# Substitutions in a minibinder for glycerol-3-phosphate cytidylyltransferase

The starting design is a helical minibinder of 72 residues that sits with its third helix against glycerol-3-phosphate cytidylyltransferase from Staphylococcus aureus. All structures and binding effects described here are computed, not measured.

Target: MKRVITYGTYDLLHYGHIELLRRAREMGDYLIVALSTDEFNQIKHKKSYYDYEQRKMMLESIRYVDLVIPEKGWGQKEDDVEKFDVDVFVMGHDWEGEFDFLKDKCEVIYLKRTEGISTTKIKQELYGKDAK

Starting design: MTRIEIMEAIKAALKTGNDEALRALIKEFLKNGYDLEIVLEGLARQVSEEKQEAVLDFIFEAEEEFEEEEAQ

A model of the two together, with the target as the first chain:
Amino acid sequence: MKRVITYGTYDLLHYGHIELLRRAREMGDYLIVALSTDEFNQIKHKKSYYDYEQRKMMLESIRYVDLVIPEKGWGQKEDDVEKFDVDVFVMGHDWEGEFDFLKDKCEVIYLKRTEGISTTKIKQELYGKDAK
Amino acid sequence: MTRIEIMEAIKAALKTGNDEALRALIKEFLKNGYDLEIVLEGLARQVSEEKQEAVLDFIFEAEEEFEEEEAQ
């Protein structure tokens, strides 16, 4: 079994999130998503529209996601790689280089975002069509 | 500066305790539109657990200053 892990808040799911998860799943046989808890997001000064349990339910409904675990704090990523015998660690490209210290334990991959999609852009296109 | 170059400078400022440089680098990071979480995640490896809360407070204060400056 080739295990893949990735991290995030995954609030207000859109096509770009799903495409990232699909690509991560393709790198192995089993995809673990470590999902930021509300408490951890609060420490990060991040707010989410959906709470942890709602975001977990949504992720568990996605065909590419095999397991959802909580991310509760800084530095958990290294422990998770060991605990779950992770083969591939995947993050978005904005994180390039920041997890290279894990390369002695597993493969580290940084994925480019799906270009041209965001919640902001979707709203802008819909609003612009409704406006004159 | 690239995101990676700014991050390396932030790590250096954290090691030397150069608060003035750190504040300026955080503001430059934010001005470029990069996600502050990248800086916060790095703290686990750069800063002792004992000092992490104080450094987080400093970084968030710099963010508040940046936002106030941009609103003016």

On binder helix 3, L40, E41 and A44 gather around target W74, I38 lies against target W95, and R45 rests on target F101. Binder E37 forms salt bridges with target K44 and K46, as does binder E41 with target K77. From helix 1, R3 and K11 pair with target E98, while F60 on helix 4 meets target K44 and H45.

Residues belong to the binder unless marked as the target's. Each mutant is built on, and compared with, the best design so far.

## V39I

Does V39I reduce how well the binder holds onto the target?

Prediction: No, the hold is about the same. Neither valine nor the larger isoleucine makes lasting contact with the target from this helix 3 position, which may explain the tolerance. The starting design stays.

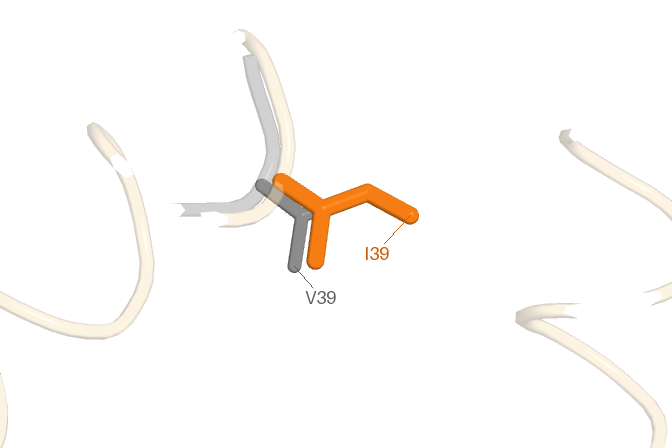
V39I, with the old side chain gray and the new one orange; target residues, blue in other close-ups, are too distant to appear. In every panel, a dashed line is a polar contact in that particular model; the discussion ignores those that don't recur across predictions.

## L40I+A44H+R45V

Should I prioritize L40I+A44H+R45V when choosing which binders to make?

Prediction: No, deprioritize it; computed binding falls. On helix 3, I40 keeps target W74 but loses target K44. H44 leaves target W74 for target G75 and E78, hydrogen bonding to the latter, and the short V45 only grazes target F101. Lost packing may outweigh the new bond, though no single substitution can be blamed.

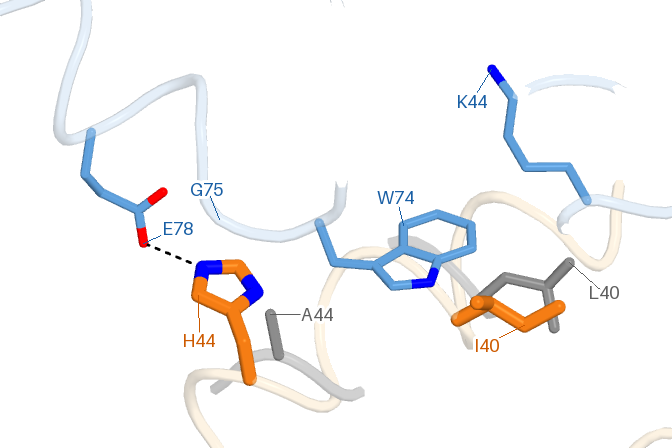
A44H and L40I with target K44, W74, G75 and E78.

## M7N

Does the M7N variant still hold onto the target as well as before?

Prediction: Yes, about as well. Methionine on helix 1 lies against target E98, whereas asparagine hydrogen bonds to it. The exchange appears even, and M7N is not kept.

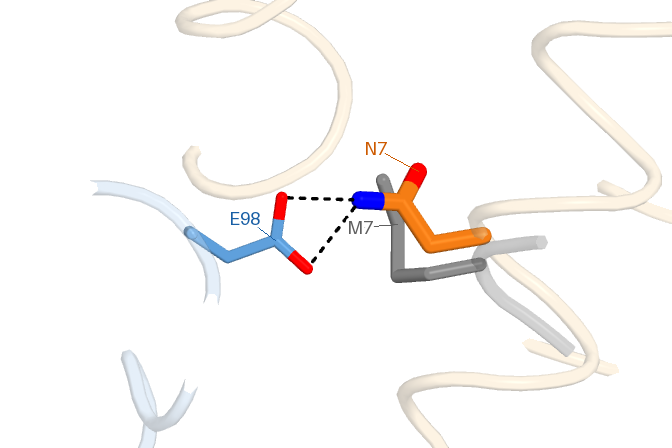
M7N beside target E98.

## I38V+E41M

Is I38V+E41M likely to be harmful to binding?

Prediction: No, likely neutral. On helix 3, the smaller V38 loses target D94. M41 gives up the salt bridge to target K77 but stays against target W74, W95 and F99. Methionine suits aromatic surroundings and removes a negative charge near target E71, which may compensate. Neither substitution is kept.

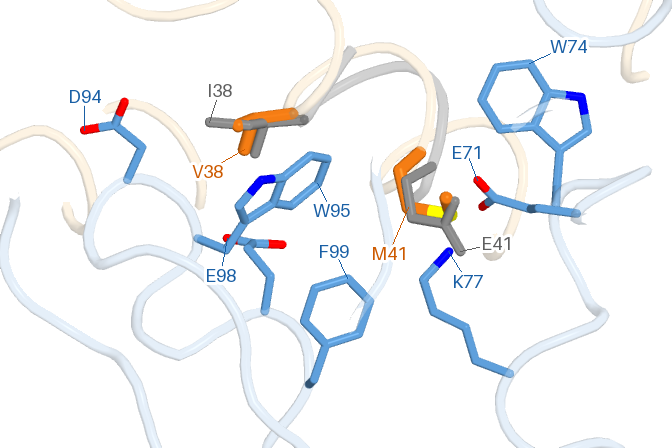
E41M and I38V among target E71, W74, K77, D94, W95 and F99.

## F60L

Does F60L loosen the binder's hold on the target?

Prediction: Yes, the hold is reduced. Phenylalanine on helix 4 spans target K44 and H45, while leucine retains only the histidine. The broad ring probably covers this edge of the site better, and F60 stays.

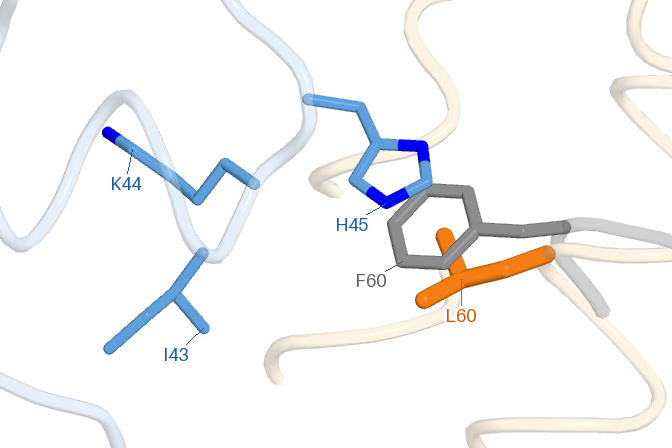
F60L with target I43, K44 and H45.

## F60R

Should I prioritize F60R?

Prediction: No particular reason; computed binding is essentially unchanged. Arginine keeps the contact with target H45 and replaces the ring's packing against target K44 with a hydrogen bond to that residue's backbone. Alongside the leucine result, this suggests that engaging both residues matters more than being aromatic. F60R is not kept.

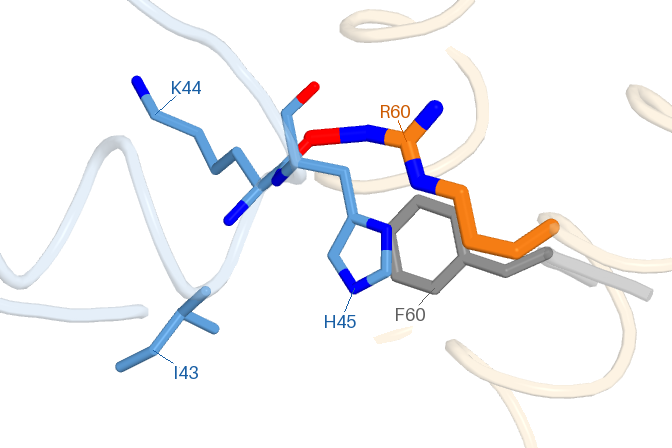
F60R with target I43, K44 and H45.

## R3N+A44H+R45I

Does R3N+A44H+R45I hold onto the target as well as before?

Prediction: No, it holds on far less well. On helix 1, N3 loses arginine's salt bridge to target E98 and its hydrogen bonds to the backbone of target D94 and E96. H44 adds a backbone bond to target W74, and I45 moves from target F101 to target E98 and F99. The binder also shifts, and K11 loses its salt bridge. Weaker anchoring of helix 1 may contribute, and the mutant is dropped.

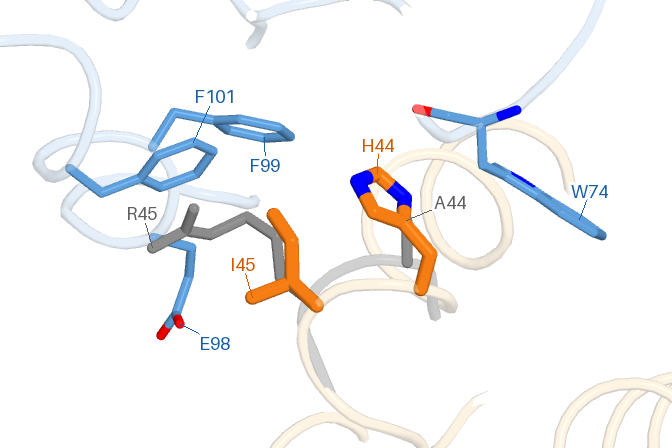
R45I and A44H with target W74, E98, F99 and F101, the old binder overlaid on the new pose.

## R3K+I38V+V39I

Is R3K+I38V+V39I likely to harm binding?

Prediction: Yes, likely harmful. K3 pairs with target D94 instead of target E98 and loses the backbone bond to target E96. V38 also lets go of target E98, I39 stays out of contact, and E41 loses target W95. These losses may add up, and the set is dropped.

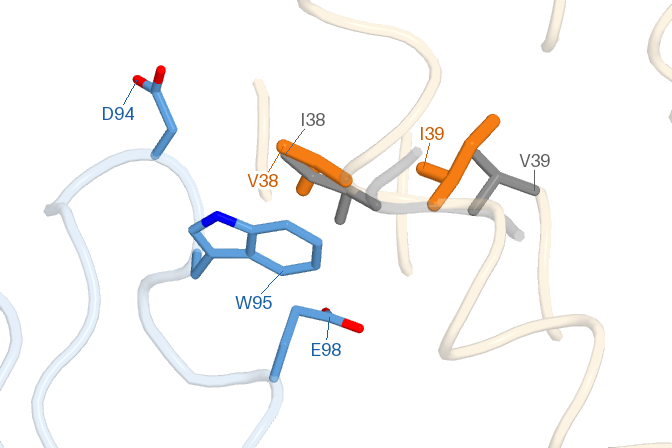
I38V and V39I with target D94, W95 and E98.

## R45E

Does R45E reduce the hold on the target?

Prediction: Yes, the hold weakens. Arginine's long side chain rests on target F101, while glutamate finds no lasting partner. Lost packing is a likely cause, and a negative charge may also be unwelcome near target E78. R45 stays.

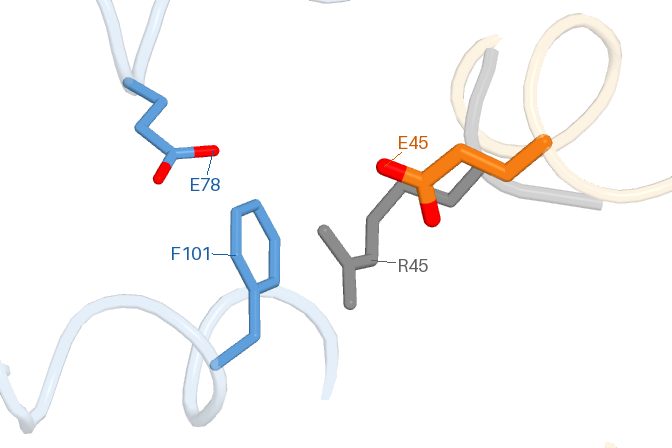
R45E with target E78 and F101.

## E37Y+Q52R+L56F

Should E37Y+Q52R+L56F be a priority to make?

Prediction: Not particularly; expected binding is about the same. Y37 lies against target K44, K46 and W95 but cannot form glutamate's salt bridges. On helix 4, R52 and F56 settle against target W74, where their predecessors make little or no contact. Added packing may offset the lost charge pairing. None is kept.

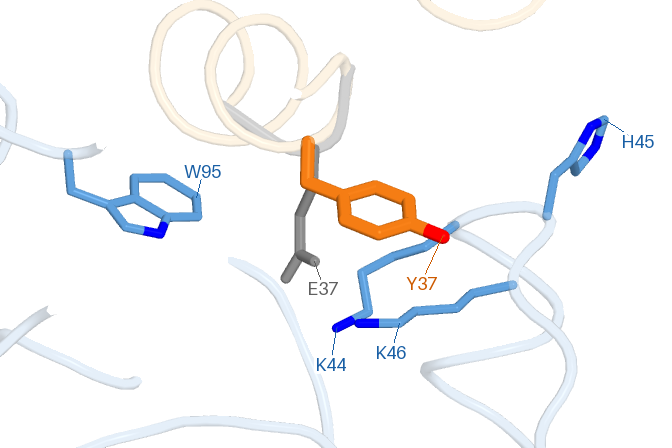
E37Y with target K44, H45, K46 and W95.

## E37R+L56I

Does the E37R+L56I variant hold on as well as before?

Prediction: Yes, about as well. R37 trades glutamate's salt bridges for hydrogen bonds to the backbone of target K44 and H45, which may be why the charge reversal is tolerated. I56, like leucine, only brushes target W74. The starting design remains the best so far.

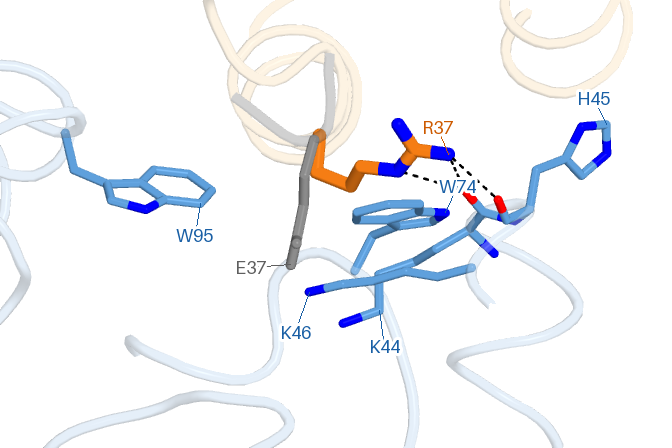
E37R with target K44, H45, K46, W74 and W95.

## R3K+F29Y

Is R3K+F29Y likely to be harmful to binding?

Prediction: No, likely beneficial. K3 keeps the backbone bond to target D94 and moves its salt bridge there from target E98. Position 29, on helix 2, has no lasting target contact before or after. Elsewhere, R45 bonds to the backbone of target E98 and L56 meets target W74. The contacts do not show which substitution is responsible, and both are carried forward.

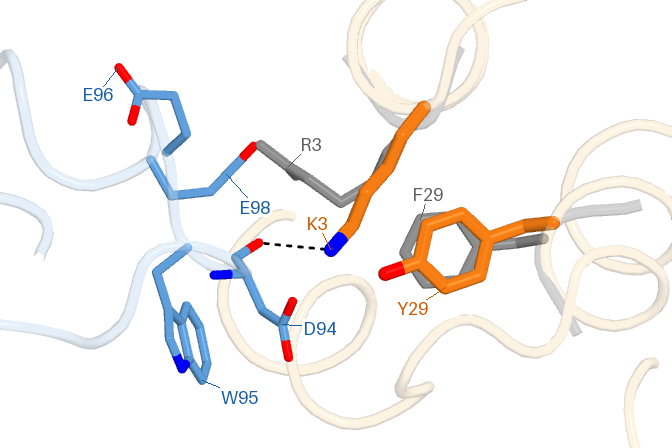
R3K and F29Y with target D94, W95, E96 and E98.

## G17K+D19K+I38V

Does G17K+D19K+I38V weaken the binder's hold?

Prediction: No, the hold becomes slightly firmer. Position 17, in a loop, and position 19, on helix 2, remain off the interface. V38 keeps target W95 and E98 but loses target D94, against which K3 now packs. These contacts do not clearly explain the gain. All three substitutions are carried forward.

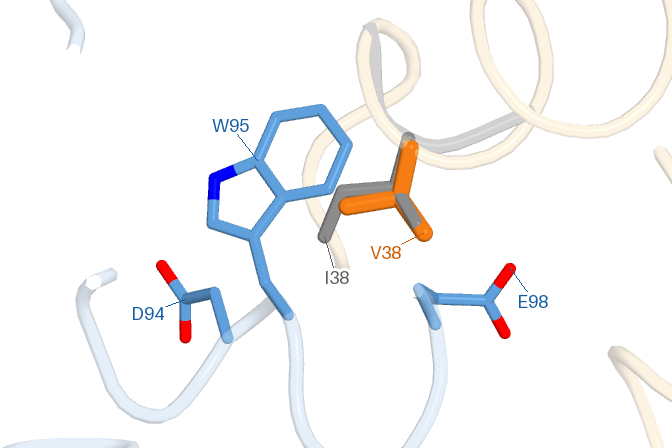
I38V with target D94, W95 and E98.

## I10M+L14M+Q52H

Should I prioritize I10M+L14M+Q52H?

Prediction: No, deprioritize it; computed binding falls. Positions 10 and 14 on helix 1 stay off the target, while H52 lies against target W74, which glutamine only skims. The interface gains contacts, so it offers no clear reason for the decline. The mutant is dropped.

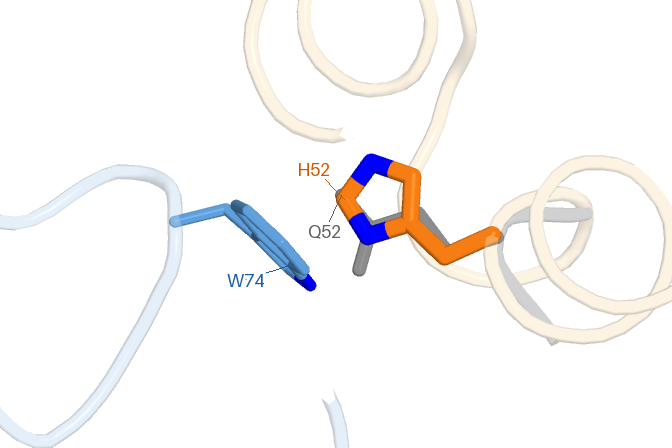
Q52H beside target W74.

## K3R+I10M+D35L

Does K3R+I10M+D35L still hold onto the target as well?

Prediction: Yes, and slightly better. R3 regains target E98 and the backbone of target E96, while M10 stays off the interface. In the loop before helix 3, L35 replaces a negative charge near target D94 with packing against it, plausibly relieving repulsion. Their effects cannot be separated, and all three are carried forward.

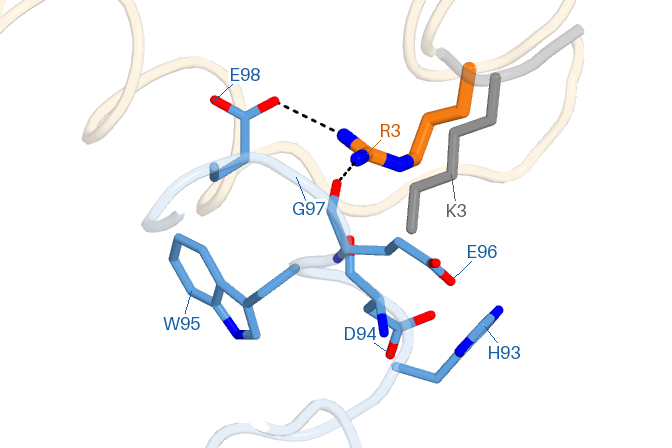
K3R with the target stretch from H93 to E98.

## K11R+L14N+V38I

Is K11R+L14N+V38I likely to hurt binding?

Prediction: No, likely neutral. R11 preserves lysine's salt bridge to target E98, and N14, like leucine, has no lasting target contact. I38 regains target D94 as L35 moves from there to target W95, so the packing seems mostly redistributed. None is kept.

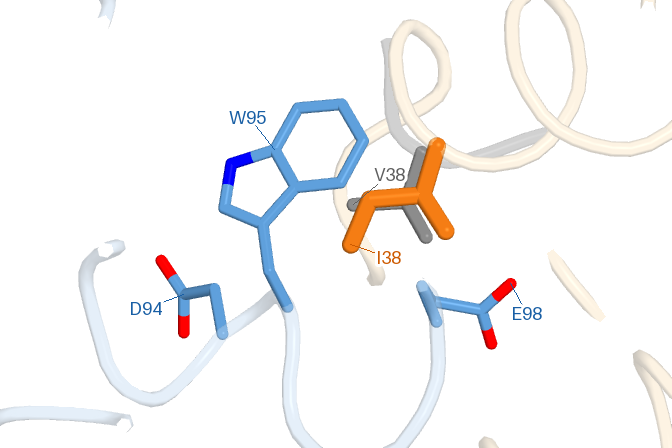
V38I with target D94, W95 and E98.

## R3L+E37W+R45W

Does R3L+E37W+R45W reduce how well the binder holds on?

Prediction: Yes, the hold is greatly reduced. Hydrophobic side chains cannot reproduce the salt bridges from R3 to target E98 or from E37 to target K44 and K46, and a bulky ring replaces R45, the partner of target F101. The mutant cannot be placed reliably on the target, so its new contacts are unknown. It is dropped.

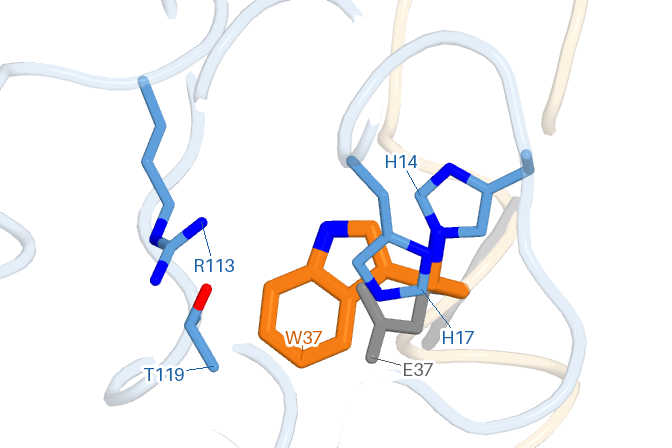
E37W with target H14, H17, R113 and T119, the old binder overlaid on the new pose.

## A44V

Should I prioritize A44V when choosing binders?

Prediction: Yes, though computed binding rises only slightly. Alanine and valine both meet target W74 from helix 3, and the larger valine probably fits the ring more snugly. Neighbouring R45 also gains a salt bridge to target E78. A44V is carried forward.

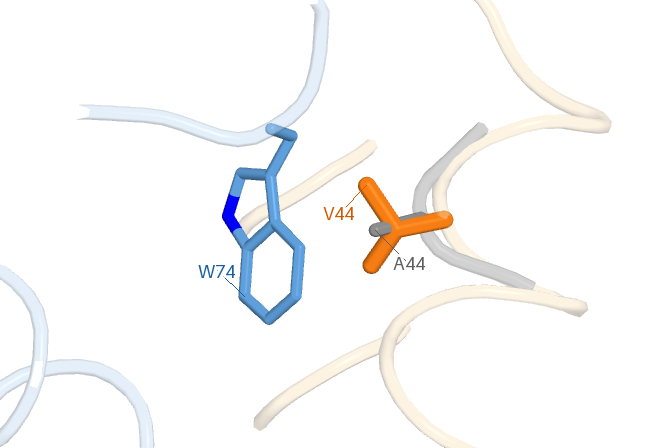
A44V beside target W74.

## R3K+V38T+E50K

Does the R3K+V38T+E50K variant hold on as well as before?

Prediction: No, it holds on far less well. K3 and the more polar T38 both leave target E98 in favor of target D94, while position 50 on helix 4 stays off the interface. K11 also loses its salt bridge to target E98, and E41 loses target W95. Since R3K also appears in an improved mutant, the combination or its background is a likelier cause than lysine alone. The set is dropped.

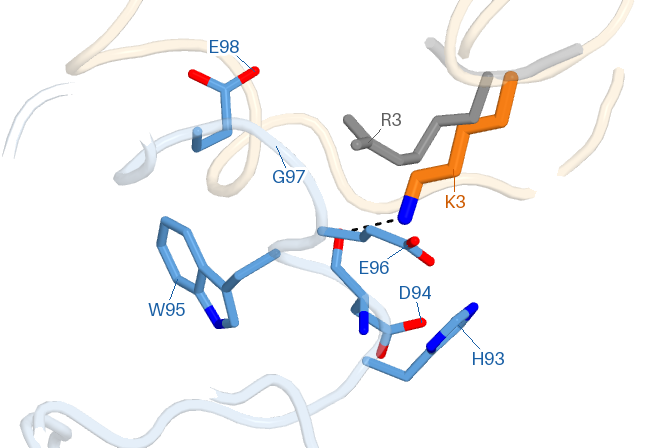
R3K with the target stretch from H93 to E98.

## The best design overall

The best design is the one produced by A44V, and it is predicted to bind far better than the start. It carries I10M+G17K+D19K+F29Y+D35L+I38V+A44V, with position 3 back at arginine.

Final design: MTRIEIMEAMKAALKTKNKEALRALIKEYLKNGYLLEVVLEGLVRQVSEEKQEAVLDFIFEAEEEFEEEEAQ

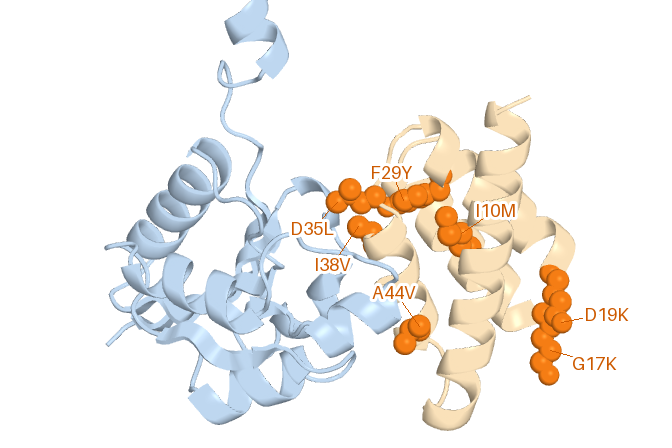
The final complex, with the target pale blue, the binder pale orange and side chains that differ from the start as orange spheres.

## What does this target want from a binder?

The predictions favor a helix that covers target W74, W95 and F99, with valine or isoleucine at binder position 38, leucine at 40 and valine at 44. Glutamates at 37 and 41 pair with target lysines, although tyrosine or arginine at 37 and methionine at 41 are tolerated in the combinations tried.

Along the acidic target stretch from D94 to E98, they favor arginine or lysine at binder positions 3 and 11, and possibly leucine over aspartate at 35. Arginine at 45 suits target F101 and E78, while phenylalanine or arginine at 60 reaches both target K44 and H45.

They argue against glutamate at 45 and leucine at 60. Combinations that remove the positive charges at both 3 and 45, or that pull helix 1 off target E98, have the poorest predicted binding and are best avoided.